Designing a minibinder against a COQ10 START domain

The target is the START domain of a coenzyme Q-binding protein, COQ10, from a bilaterian animal. Its site combines helices, strands and loops rich in aromatic side chains.

Target sequence: MKLAQRAALGYMGGATRTLMRYSMNQMFDVVSEVEHYHKFVPYCKKSQVTSRRPGFLKADLVVGFPPVVESYTSSVTLARPHLVRAVCTEGKLFNHLLTIWKFSPGIHGQPDTCTLDFSVSFEFRSMIHSQMAHVFFSDAVRKNVNSFLVEAQRRYGKESILARRPQIVETS

Starting binder, 71 residues: SEEEEDQKALFILFFMAYFPQDPKEKVSKEEAEKILRKGLKFFSPSFLLESLESAGQKPYVEVLKELIKEQ

A model of the two together, with the target as the first chain:
Amino acid sequence: MKLAQRAALGYMGGATRTLMRYSMNQMFDVVSEVEHYHKFVPYCKKSQVTSRRPGFLKADLVVGFPPVVESYTSSVTLARPHLVRAVCTEGKLFNHLLTIWKFSPGIHGQPDTCTLDFSVSFEFRSMIHSQMAHVFFSDAVRKNVNSFLVEAQRRYGKESILARRPQIVETS
Amino acid sequence: SEEEEDQKALFILFFMAYFPQDPKEKVSKEEAEKILRKGLKFFSPSFLLESLESAGQKPYVEVLKELIKEQ
């Protein structure tokens, strides 16, 4: 009882939904090519894929900057063009980190669009005052998702519309 | 300690939300003040200053020093 209640209090989760004016395969490529994250993901200093098999990869990631830096190994499941799921069960600052990217059709009749659903959940290693963290959380999630939109623009050309910012659809 | 780890986790969220990784990205003084005042609600001035200096965020360091003097 107390462990489950404590875990719930330490849990941070959120989700966004964004309409992209890029195809499902284009956005899947941006998200699944983890080896390039250090070039465009905020505060990602290292992103090295260490093993790769069909539908799966492992990568070593370093995020943050001194004095706060976190290193971890991410296990990534891939189902082109619909899913990228990354999980890490250990870090210095957290017990659990799960990110899920889902891609589905965007605007009916426009195959060069897609709907991007992003969700993240993590549990801090220690209890944290979750209300203080919520002030920053939605903006951090939006900034993270936006970095992938900016990278898509760099790779595939200027789309005429970044018409909507990522919408927060769930926080916990 | 747990409090130190909590502060680091909270700072990670704050930093990811508002600060550019690229030091060349320009932010107006007004935007920097807004961000730093938000940070001062949750972190000590010395912690923020040390962290910004370590990350080479000079424009934010200068703005923070001005905000601290006004207090």

The binder begins with its first helix across the site and two others alongside. All structures and outcomes here are a model's predictions, plausible but untested. Edits always name binder residues, and each variant is built on and compared with the working design, the best so far.

What does I12T+F14N do, given that I12 rests on target V68 and F14 on target F136? The variant scores far below the starting design and has no reliable placement. Both edits trade hydrophobic surface for small polar groups, a likely cost, though neither is tested alone.

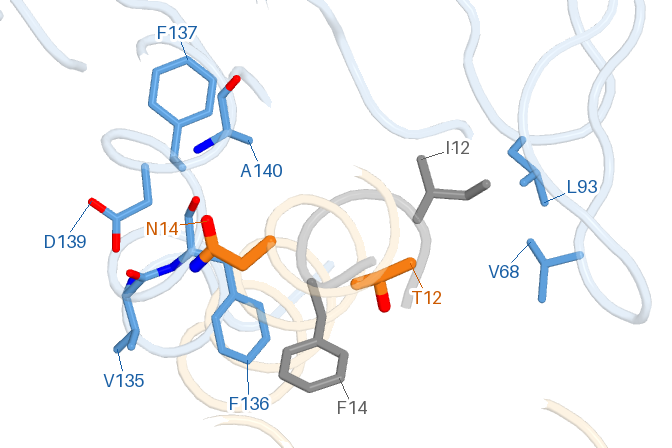
I12T+F14N overlaid on the earlier pose near target V68 and F136, with old side chains gray, new ones orange and target residues blue. Only one of the repeated predictions is pictured each time, with dashes for its possible hydrogen bonds; the text goes by what most predictions agree on, which may be fewer bonds.

How does Q21K fare, in a loop where glutamine touches target P42 and Y43? The modelled interface improves, and this becomes the working design. Lysine lies against target K39 and F40 and hydrogen-bonds to the backbone of H38 and C44. Its long, positive side chain probably suits those backbone carbonyls.

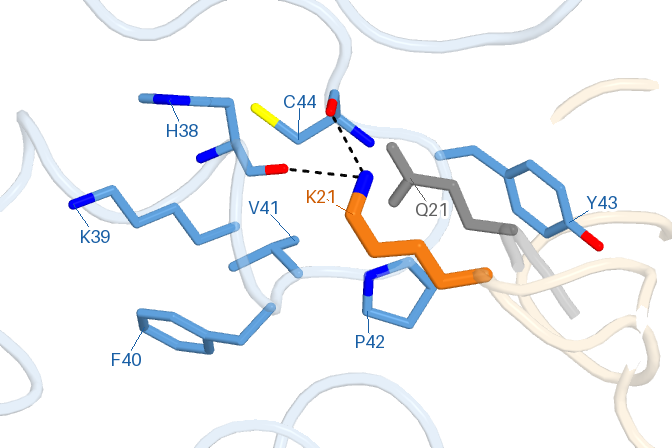
Q21K beside target H38, K39, F40 and C44.

What about D6Q+L13Y? D6 hydrogen-bonds to target R125, S126 and H129, while L13 sits among target F94, F124, F136 and F137. The variant scores level with the working design and is not kept. Glutamine retains a bond to the target's S126 backbone, and tyrosine meets F122 and F137, so both positions seem to allow some rearrangement.

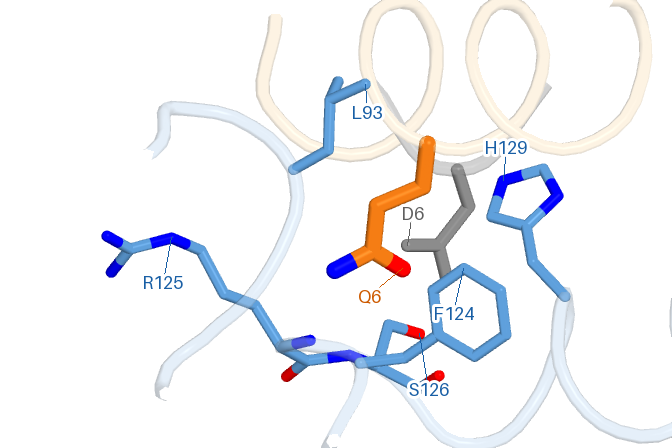
D6Q near target F124, S126 and H129.

Where does K8R+L10G lead, when K8 touches target V68 and L10 nestles among target F124, H129, M132, A133 and F136? The modelled interface deteriorates sharply, leaving no dependable pose. Glycine removes a well-packed side chain and tends to loosen helices, making it the likelier culprit, but arginine may contribute.

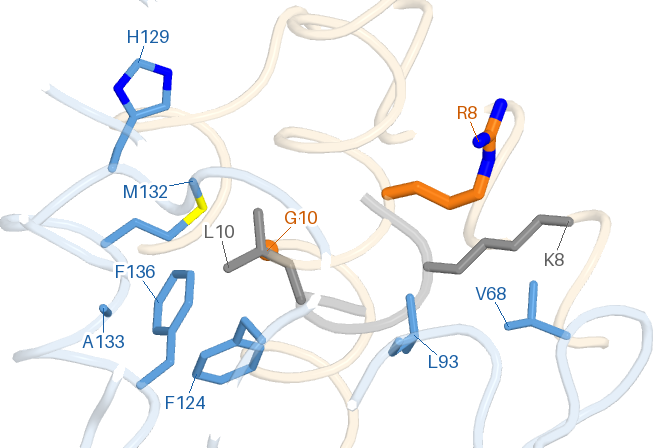
K8R+L10G near target V68, F124, A133 and F136.

What follows from E5Y+P20W, where E5 contacts target K92 and P20 only grazes target K143? This is a far poorer predicted binder, with no convincing placement. The sparse old contacts do not explain it, though losing proline could alter the binder's loop.

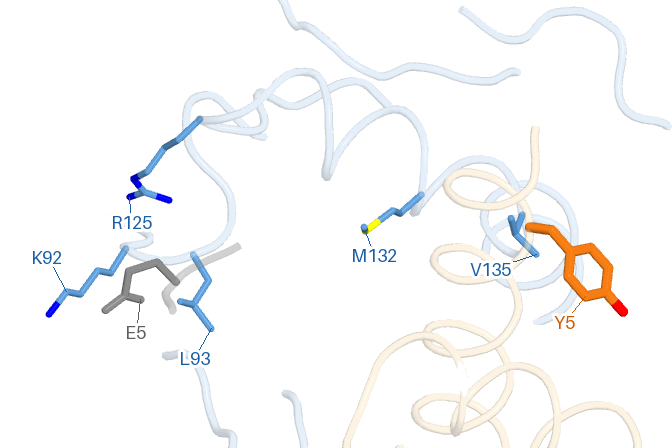
E5Y overlaid on the earlier pose near target K92 and L93.

What comes of F11Y, whose original ring lies against target F65 and V68? The modelled interface is essentially unchanged, and F11 stays. Tyrosine keeps both contacts and adds a hydrogen bond to the target's P66 backbone, which perhaps only replaces a bond to water.

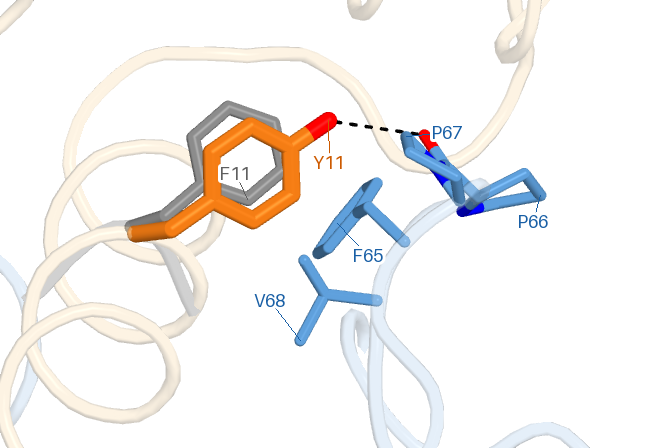
F11Y beside target F65, P66 and V68.

And L10R+F14L, at two residues that both touch target F136, with L10 also reaching F124 and A133? The variant scores far below the working design and finds no trustworthy pose. A charge in this largely nonpolar patch could be costly, as could losing the ring at 14; the pair cannot separate them.

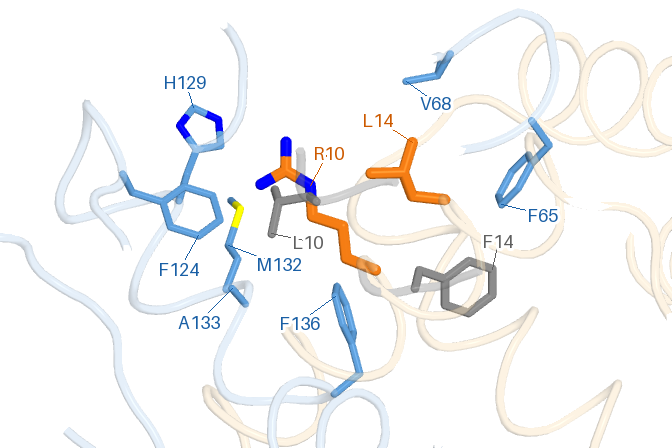
L10R+F14L overlaid on the earlier pose near target F124, A133 and F136.

How does F11A+M16V compare, with F11 on target F65 and V68, and M16 just brushing target P42, Y43, K143 and N144? It is about as good a predicted binder and is not adopted. Alanine still touches target V68, while valine meets P42 and A140. The ring at 11 looks dispensable, unless valine offsets its loss.

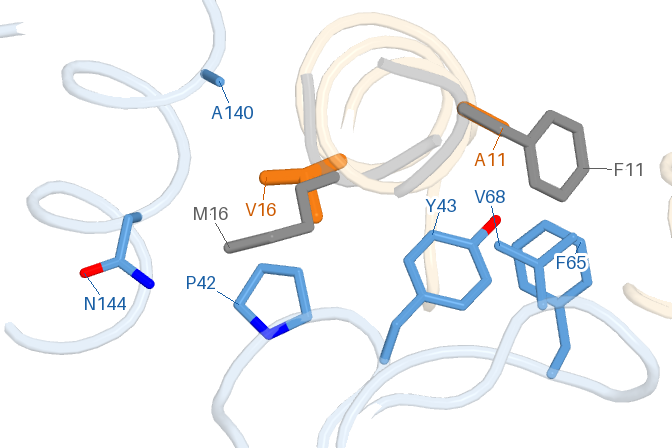
F11A+M16V near target P42, F65, V68 and A140.

What happens with A17I, where alanine faces target D139 and A140? The modelled interface deteriorates greatly, and the binder's position becomes uncertain. Alanine apparently sits so close to the target's helix that a branched side chain has no room.

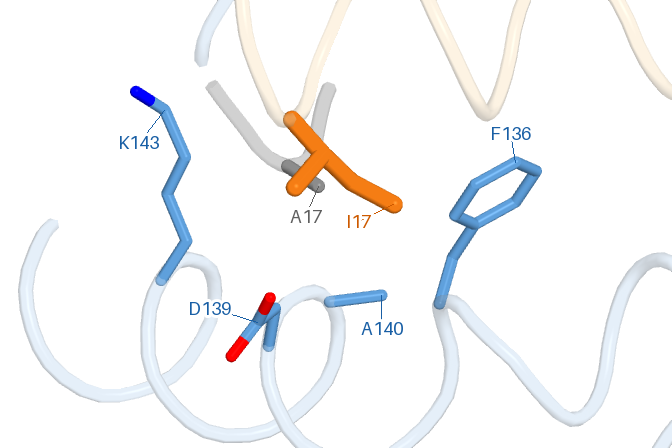
A17I beside target F136, D139 and A140.

What is the effect of I12L+F15Q, given I12's contacts with target V68 and F94, and F15's with target Y43 and F65? The variant scores above the working design and replaces it, with K21 retained. Leucine reaches target V63 and L93. Glutamine lies along target G64 and F65 and hydrogen-bonds to the backbone of F65 and V68. An amide can satisfy a loop's backbone as a phenyl ring cannot, though either edit may supply the gain.

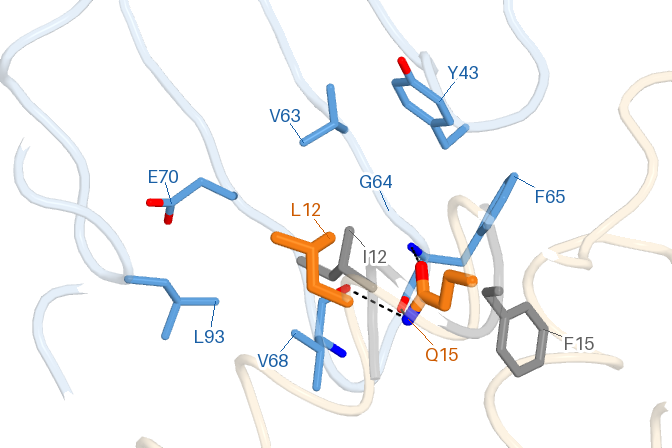
I12L+F15Q near target V63, G64, F65, V68 and L93.

What does F19M bring to a loop position now resting on target F65? A poorer predicted binder results, so F19 remains. Methionine leaves that ring and bonds through its backbone to target K143, while binder F47 loses target P67 and V68. The aromatic pairing probably helps seat the binder against this loop.

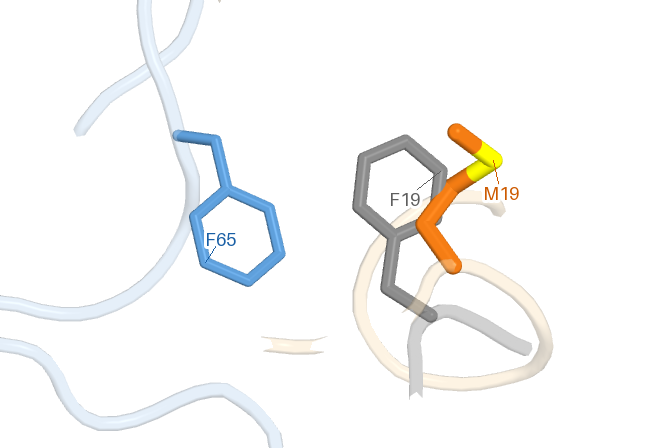
F19M beside target F65.

How about D6E+Q57Y, where D6 hydrogen-bonds to target S126 and Q57 has no consistent partner? The modelled interface improves, and both edits are carried forward. Glutamate touches target I128 and hydrogen-bonds to H129, including its backbone, while tyrosine settles on target F65. Glutamine at 6 brought no gain in its earlier pairing, so length alone may not be the reason; the acid, the new ring or both could matter.

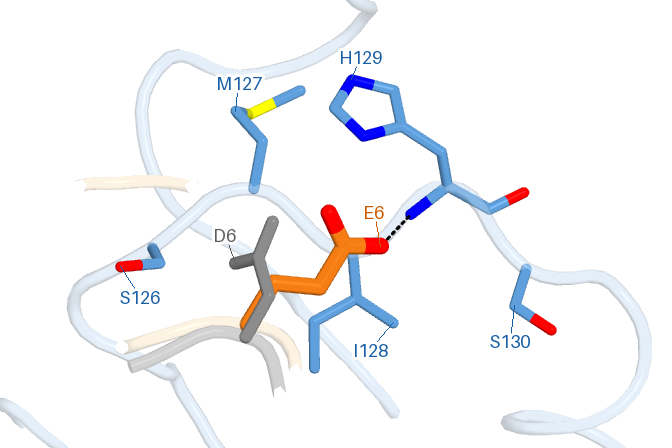
D6E near target S126, I128 and H129.

How does A17D behave where alanine meets target F136, D139 and A140? It scores far below the working design, without a credible pose. As with isoleucine, crowding is the likely cause, and repulsion from target D139 may add to it.

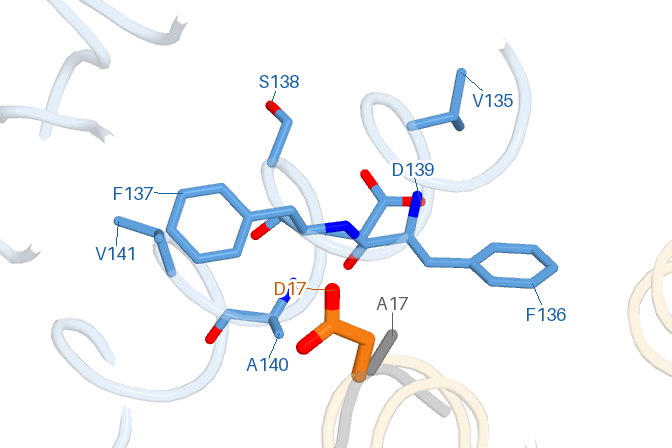
A17D overlaid on the earlier pose near target F136, D139 and A140.

What should we expect of L13R+A55P, with L13 among target F124, F136 and F137, and A55 on target F65? The variant is a much poorer predicted binder, and its placement is unresolved. A pocket that tolerated tyrosine may reject a charge, and proline may distort the binder's third helix; either could suffice.

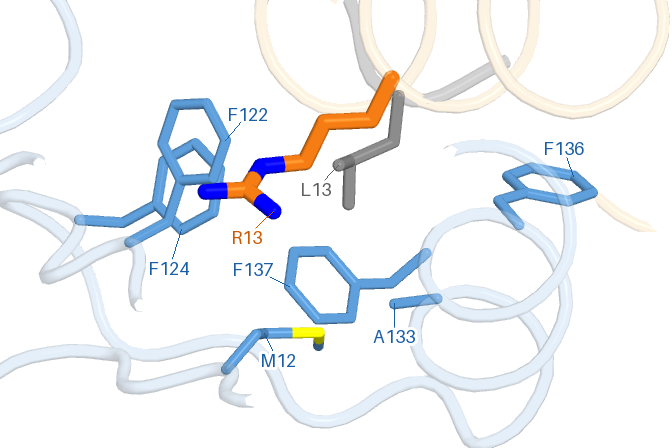
L13R overlaid on the earlier pose among target F124, F136 and F137.

What of L10H+L12I, where L10 touches target S130 and A133, and L12 touches target L93? The modelled interface deteriorates, and both leucines stay. Histidine meets target I128 instead, isoleucine adds target F65, and binder E6 and K8 lose contacts. The first helix seems to shift, perhaps because histidine fits its patch less well, but the edits are not separated.

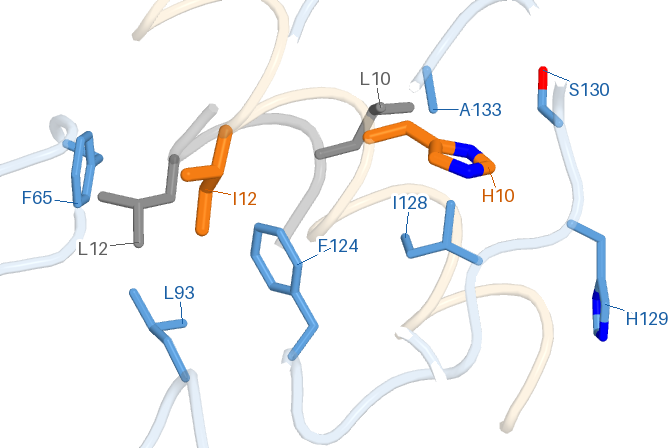
L10H+L12I near target F65, L93, I128 and A133.

What does F42Y do in the second helix, where phenylalanine leans on target M132? The variant is a better predicted binder and becomes the working design. Tyrosine keeps that contact and also reaches target S130. Its hydroxyl plausibly suits this polar edge, although no hydrogen bond appears.

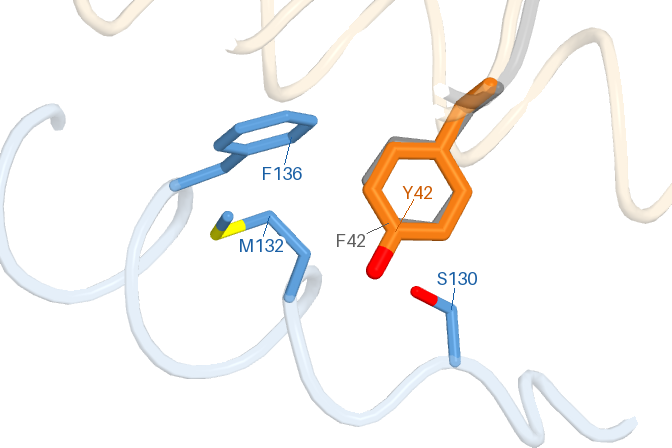
F42Y beside target S130, M132 and F136.

The best design overall therefore carries D6E+I12L+F15Q+Q21K+F42Y+Q57Y. It scores far above the start, and its interface is predicted with confidence.

Final sequence: SEEEEEQKALFLLFQMAYFPKDPKEKVSKEEAEKILRKGLKYFSPSFLLESLESAGYKPYVEVLKELIKEQ

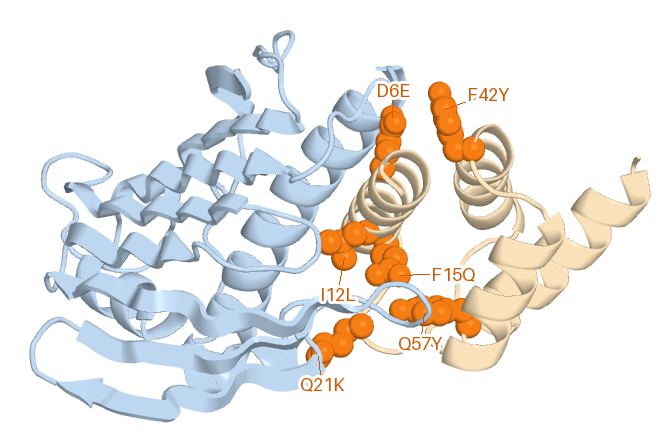
The final complex, with the target pale blue, the binder pale orange and side chains that differ from the start as orange spheres.

What, then, does this target want? The predictions favor a hydrophobic face on the binder's first helix: L10, L13 and F14 around target F136, with L13 also reaching target F124 and F137, and L12 on target L93. Binder position 17 needs to stay small, whereas 11 appears forgiving. Target F65 is best met by an aromatic ring at binder position 19, with Y57 joining it.

Around that core, the predictions favor polar groups that reach the target's backbone: binder K21 at H38, V41 and C44, Q15 at F65 and V68, and E6 at H129. Binder Y42 covers target S130 and M132. Of the retained edits, only Q21K and F42Y show their benefit in isolation.

The predictions argue against bulk or acid at binder position 17 and methionine at 19. Less certainly, since these edits come in pairs, they discourage glycine or histidine at 10, arginine at 10 or 13, small polar residues at 12 and 14, loss of the ring at 14, proline at 55, and aromatics at 5 and 20.